# Designing a minibinder against a response regulator receiver domain

Target, a response regulator receiver domain-containing protein from Roseobacteraceae: MTQLSSILHVEDDADIREIARLALEMIGGLQVDQYAGGKAALDAAPSLTPDLLLLDQMMPEMSGEETLGKLREFDHLKTVPAIFMTAQTEDSSHALMARTDAIGFVTKPFDPMTLTDQLRDMLAEHDT

Starting minibinder, 64 residues: PKPPRRLKSEEEREKDLERVVKLYEKVKKRKDKGGDGGSEYTDVLIQQLEQLIKALEEKLEKED

## The site

The target offers a hydrophobic helical surface (Ile16, Ile19, Leu22, Ala23, Met26, Ile27) beside a loop running from Pro109 to Met113. Its rim is mostly acidic, with Asp13, Asp15, Glu18 and Glu25, but includes Arg21. The binder's first helix lies along the target helix, and its second spans that helix and the loop.

All structures and outcomes here are computed predictions, plausible but untested by experiment. Each variant is built from and compared with the best design so far, and its changes carry forward only if it improves on that design.

## The central patch and its neighbors

The first variant combines L23N, L49K and A55V. The original side chains rest against the target's Glu18, Ile19 and Met113, respectively. This is a poorer predicted binder, and the starting design stays. No reliable binding arrangement emerges, so the new contacts are unknown. Putting a charged lysine against the target's Ile19 is one plausible cost.

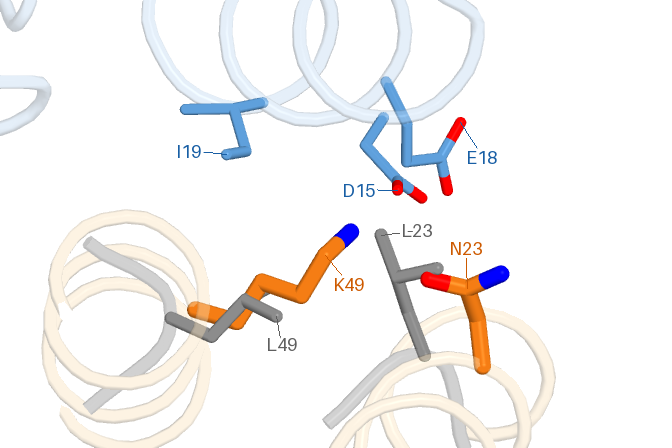
L49K and L23N near target Asp15, Glu18 and Ile19, with old side chains gray, new ones orange and target residues blue. Only one of the repeated predictions is pictured each time, with dashes for its possible hydrogen bonds; the discussion ignores those that don't recur across predictions.

K2E alters a loop residue with no lasting target contact, and L45Y replaces a leucine lying against target Asp15 and Ile19. Affinity is expected to stay about the same. Tyr45 reaches the target's Ile16, Ile19, Pro109 and Phe110, and hydrogen-bonds to the Phe110 backbone. Rearrangements may offset these gains: binder Tyr41 trades target Ile16 for Ala87 and Pro109, and binder Leu52 loses target Pro112.

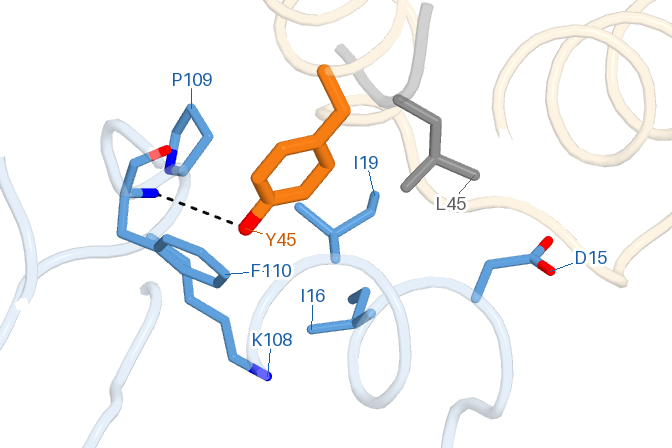
L45Y with target Asp15, Ile16, Ile19, Pro109 and Phe110.

Next come R5G, outside the interface, and L52I, where the leucine touches target Ile27 and Pro112. The predicted stability of the complex is essentially unchanged. Ile52 meets target Leu22 and Pro112, while binder Leu45 loses target Asp15. One set of hydrophobic contacts seems to stand in for another.

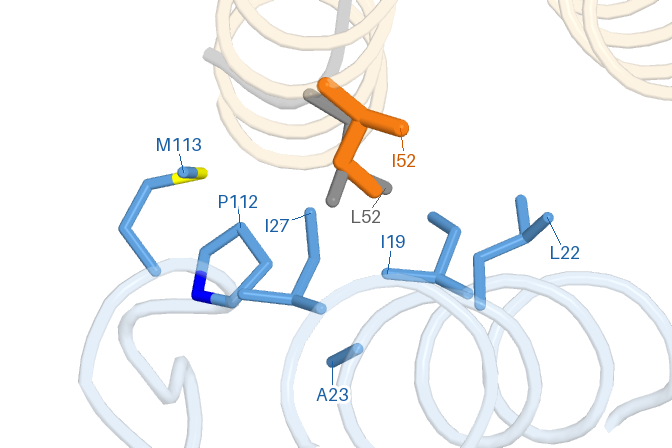
L52I with target Leu22, Ile27, Pro112 and their neighbors.

R5E changes the same loop arginine, while Y41N removes a tyrosine that hydrogen-bonds to target Asp13 and leans on Ile16. The variant is a comparable predicted binder. Neither new residue engages the target steadily, which suggests that the tyrosine's contacts contribute little.

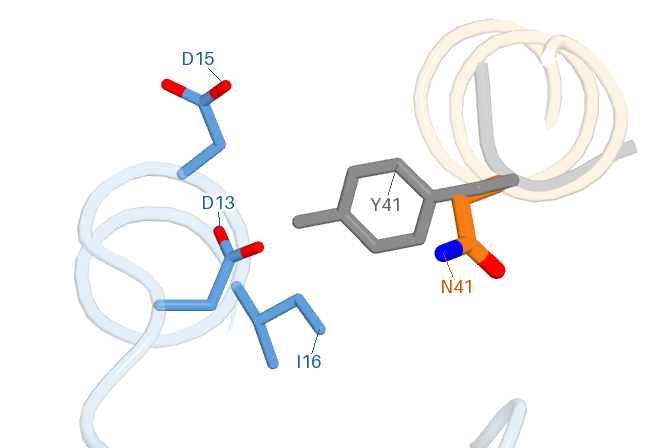
Y41N with target Asp13, Asp15 and Ile16.

## Around target Met26 and the acidic rim

K8F replaces a loop lysine with no regular partner on the target, and K26E replaces one that forms a salt bridge with target Asp15. Together they are expected to enhance affinity, and both are kept. Phe8 settles against target Glu25 and Met26, while the binder's Glu26 makes no lasting contact. Binder Asp16 shifts from target Met26 to Leu22 and a salt bridge with Arg21, and target Ile19 now meets binder Leu52 instead of Leu45. The added aromatic packing may outweigh the lost charge pair.

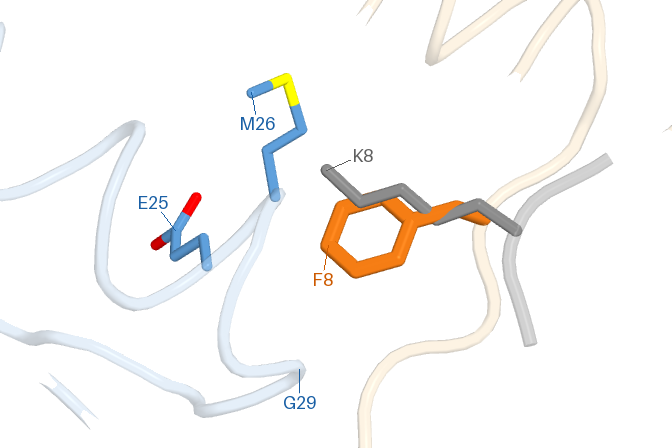
K8F with target Glu25, Met26 and Gly29.

D16F then replaces the aspartate paired with target Arg21 and touching Leu22, and L45K replaces the leucine beside target Asp15. The pair is predicted to stabilize the complex and carries forward. Phe16 covers target Leu22, Glu25 and Met26. Lys45 forms salt bridges with target Asp13 and Asp15 and lies along Ile16 and Ile19. Binder Arg19 gains target Leu22 and a salt bridge to Glu25, although binder Tyr41 loses its hydrogen bond and Leu52 some packing. Either change could help: the ring suits a nonpolar surface, and lysine can cross hydrophobic residues to bring its charge to the acids.

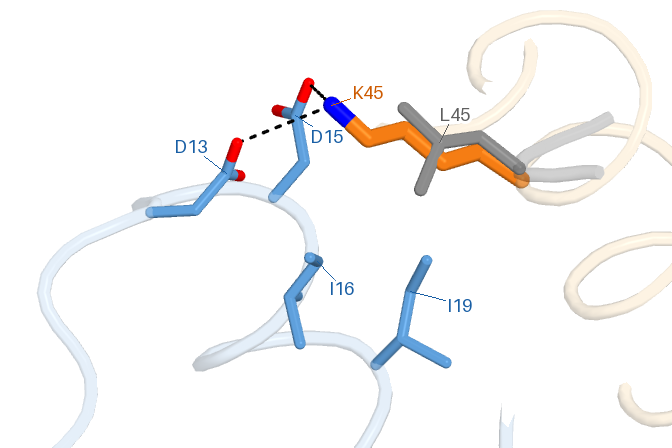
L45K with target Asp13, Asp15, Ile16 and Ile19.

R30H removes an arginine salt-bridged to target Asp15, and L52V shortens a leucine now seated against target Ala23, Met26 and Pro112. Affinity is expected to fall sharply, and neither change is kept. The variant cannot be placed on the target with confidence. A lost charge pair, an underfilled hydrophobic patch or both could be responsible.

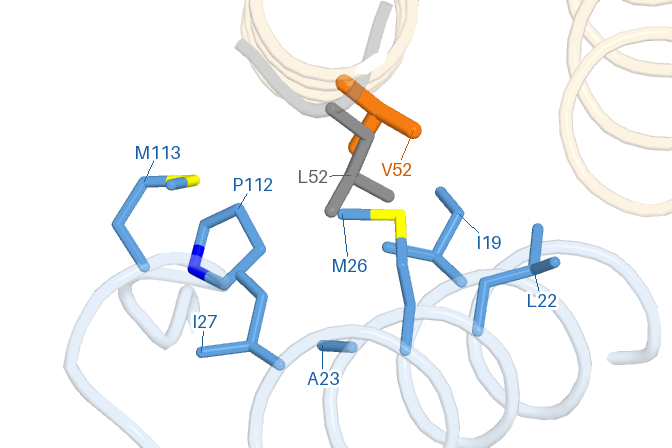
L52V laid onto the earlier design's pose, with target Ala23, Met26, Pro112 and their neighbors.

In R13Y with L56A, the arginine has no steady contact and the leucine touches target Met26. The result is a better predicted binder and becomes the best design so far. Tyr13 and Ala56 both contact target Met26, and binder Phe8 extends to target Gly29. Methionine packs well against aromatic rings, so another ring around it may explain the gain, though the smaller residue at 56 could contribute.

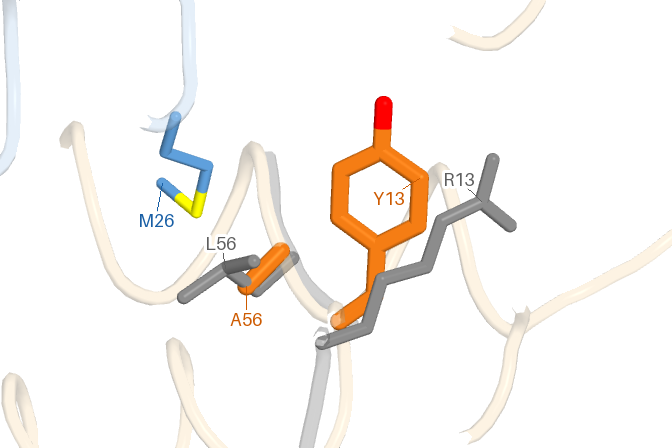
L56A and R13Y with target Met26.

## Between the target's helix and loop

E18A changes a binder glutamate with no regular target partner, and L52I changes the leucine against target Ala23, Met26 and Pro112. This combination is predicted to destabilize the complex greatly and is dropped. Ile52 touches target Leu22 and Pro112, binder Ala18 stays unengaged, and binder Phe8 loses target Gly29. These modest shifts do not readily explain so large a loss.

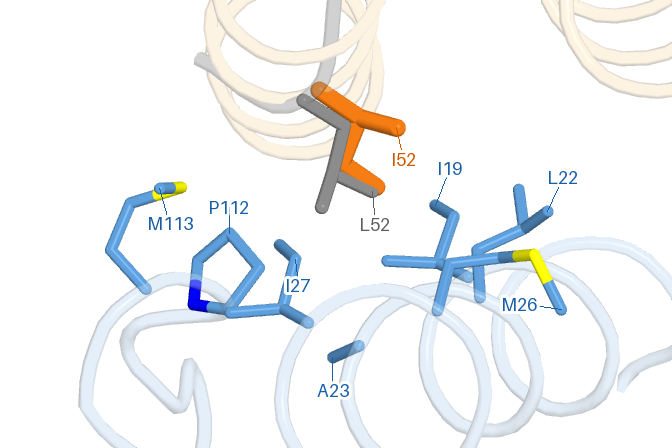
L52I with target Leu22, Ala23, Met26 and Pro112.

L52I is next paired with K15G, replacing the same leucine and a lysine that makes no lasting contact. Expected affinity hardly moves. Ile52 now reaches target Ile19 as well as Leu22 and Pro112, while binder Gly15 stays off the target. Isoleucine can evidently be tolerated, so the previous loss may reflect E18A or that particular combination.

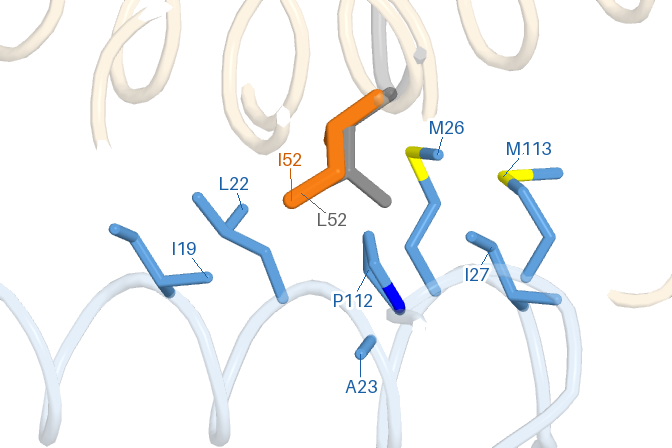
L52I with target Ile19, Leu22, Pro112 and their neighbors.

Another variant joins the same L52I change to V20A and T42L. Binder Val20 rests on target Leu22, while binder Thr42 has no steady contact. This is a better predicted binder, and all three changes are kept. Ile52 again meets target Ile19, Leu22 and Pro112. Binder Ala20 only grazes target Leu22, binder Leu42 remains unengaged, and binder Leu23 gains target Asp15 and Ile19. A smaller residue at 20 may let the first helix settle closer. Given its mixed results, L52I cannot take the credit alone.

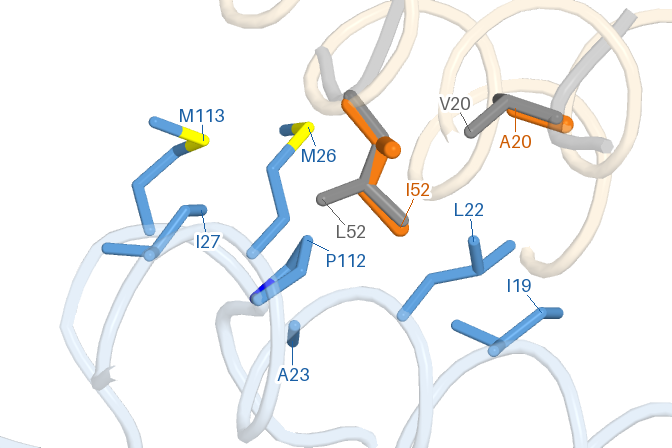
L52I and V20A with target Ile19, Leu22, Met26 and Pro112.

## The target's aspartates and the edges of the interface

L23V shortens the leucine spanning target Asp15, Glu18 and Ile19. K45Q neutralizes the lysine that pairs with target Asp13 and Asp15 and touches Ile19. These changes are expected to reduce affinity and are discarded. Val23 retains only target Glu18, and Gln45 only target Ile19. Binder Val27 now touches target Asp15, but binder Glu26 brings a like charge near it. Lost salt bridges and thinner packing probably share the blame.

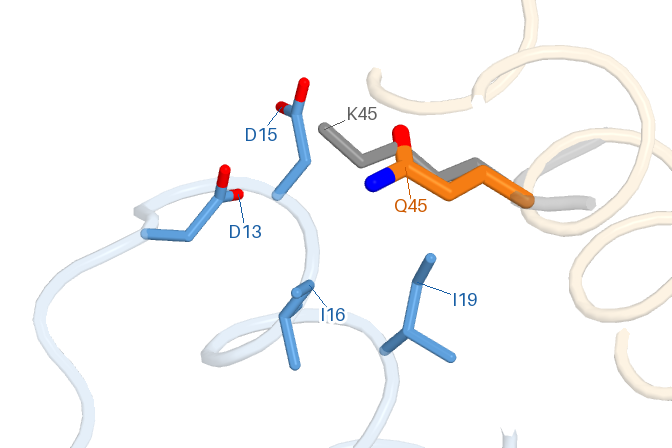
K45Q with target Asp13, Asp15, Ile16 and Ile19.

P1S and G34S alter the binder's N-terminus and first helix, at positions with no steady target contact. They are predicted to stabilize the complex, and both carry forward. Neither serine engages the target, so contacts do not explain the gain.

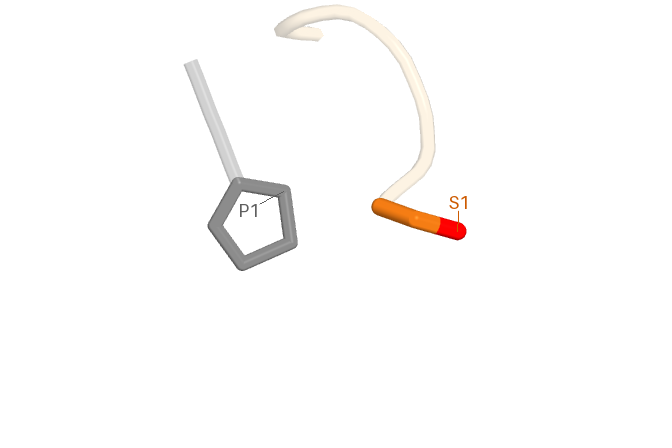
P1S, with the old binder laid onto the new pose and no target residue close enough to draw.

P3N, in the binder's loop, and Q47N, in its second helix, also replace residues without lasting contacts. The variant is neither a better nor a poorer predicted binder. In keeping with that, neither asparagine finds a partner on the target.

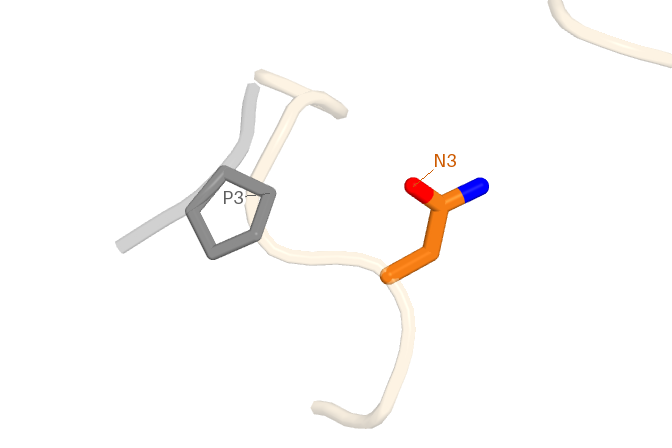
P3N, with the old binder laid onto the new pose and no target residue in range.

D32K, E40A and K62E change three charged residues that make no regular contact with the target. Expected affinity stays level. The replacements are equally unengaged, so these charges probably lie too far from the site to matter much.

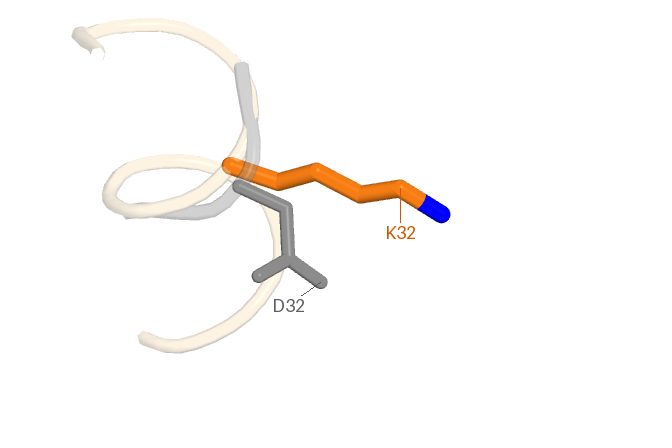
D32K, with no target residue near enough to show.

F16E replaces the ring lying on target Glu25 and Met26, and V27P replaces a first-helix valine that just brushes target Asp15. The variant is a far poorer predicted binder and is not kept. Glu16 pairs with target Arg21 and touches Leu22 and Met26, but sits near the like-charged target Glu18. Binder Pro27 makes no steady contact. Binder Arg19 loses target Leu22 and Glu25, and binder Leu23 loses target Asp15, although binder Tyr41 gains a hydrogen bond to target Asp13 and binder Ile52 reaches target Met26. Loss of the ring, charge repulsion and proline's disruption of the helix could all contribute.

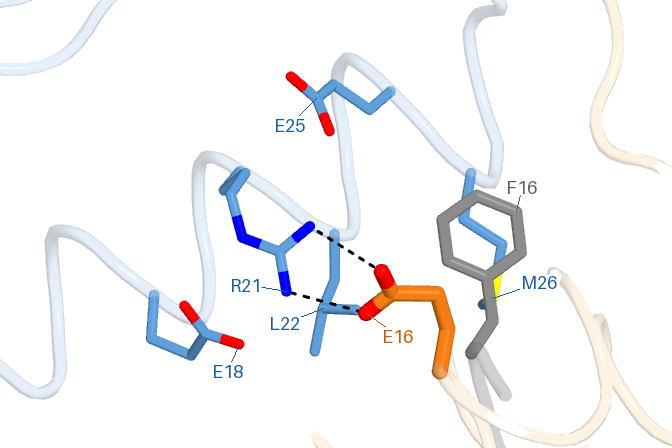
F16E with target Glu18, Arg21, Leu22, Glu25 and Met26.

## The whole interface

The best design overall carries P1S, K8F, R13Y, D16F, V20A, K26E, G34S, T42L, L45K, L52I and L56A, and is a far better predicted binder than the start. Its interface is modelled with confidence.

Final sequence: SKPPRRLFSEEEYEKFLERAVKLYEEVKKRKDKSGDGGSEYLDVKIQQLEQIIKAAEEKLEKED

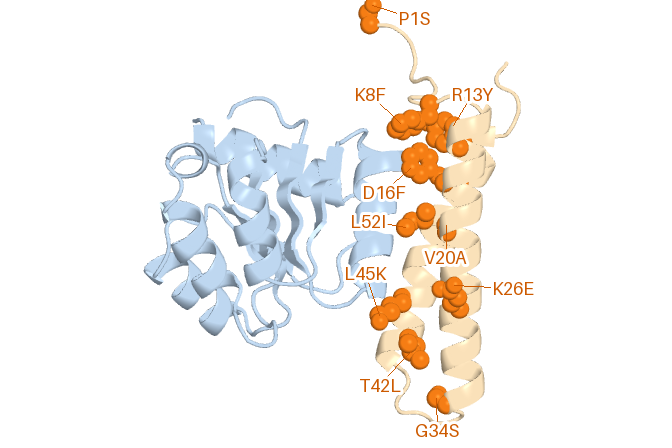
The final complex, with the target pale blue, the binder pale orange and side chains that differ from the start as orange spheres.

The predictions favor aromatic side chains at binder positions 8, 13 and 16 around target Met26, with alanine sufficient at 56. They favor positive charge along the acidic rim: binder Lys45 pairs with target Asp13 and Asp15, Arg30 with target Asp15, and Arg19 with target Glu18 and Glu25.

In the center, the favored design sets leucines 23 and 49 on target Ile19, with a small residue at 20 and leucine or isoleucine suited to 52. Binder Val44, Gln48, Gln51 and Ala55 line the target loop, with Gln48 hydrogen-bonded to the backbone of target Phe110.

Because changes always come in groups, the warnings are inferences. The predictions disfavor variants that shorten 23 or 52, put a charge at 49, remove the positive charge at 30 or 45, swap the ring at 16 for an acid, or place proline within the first helix.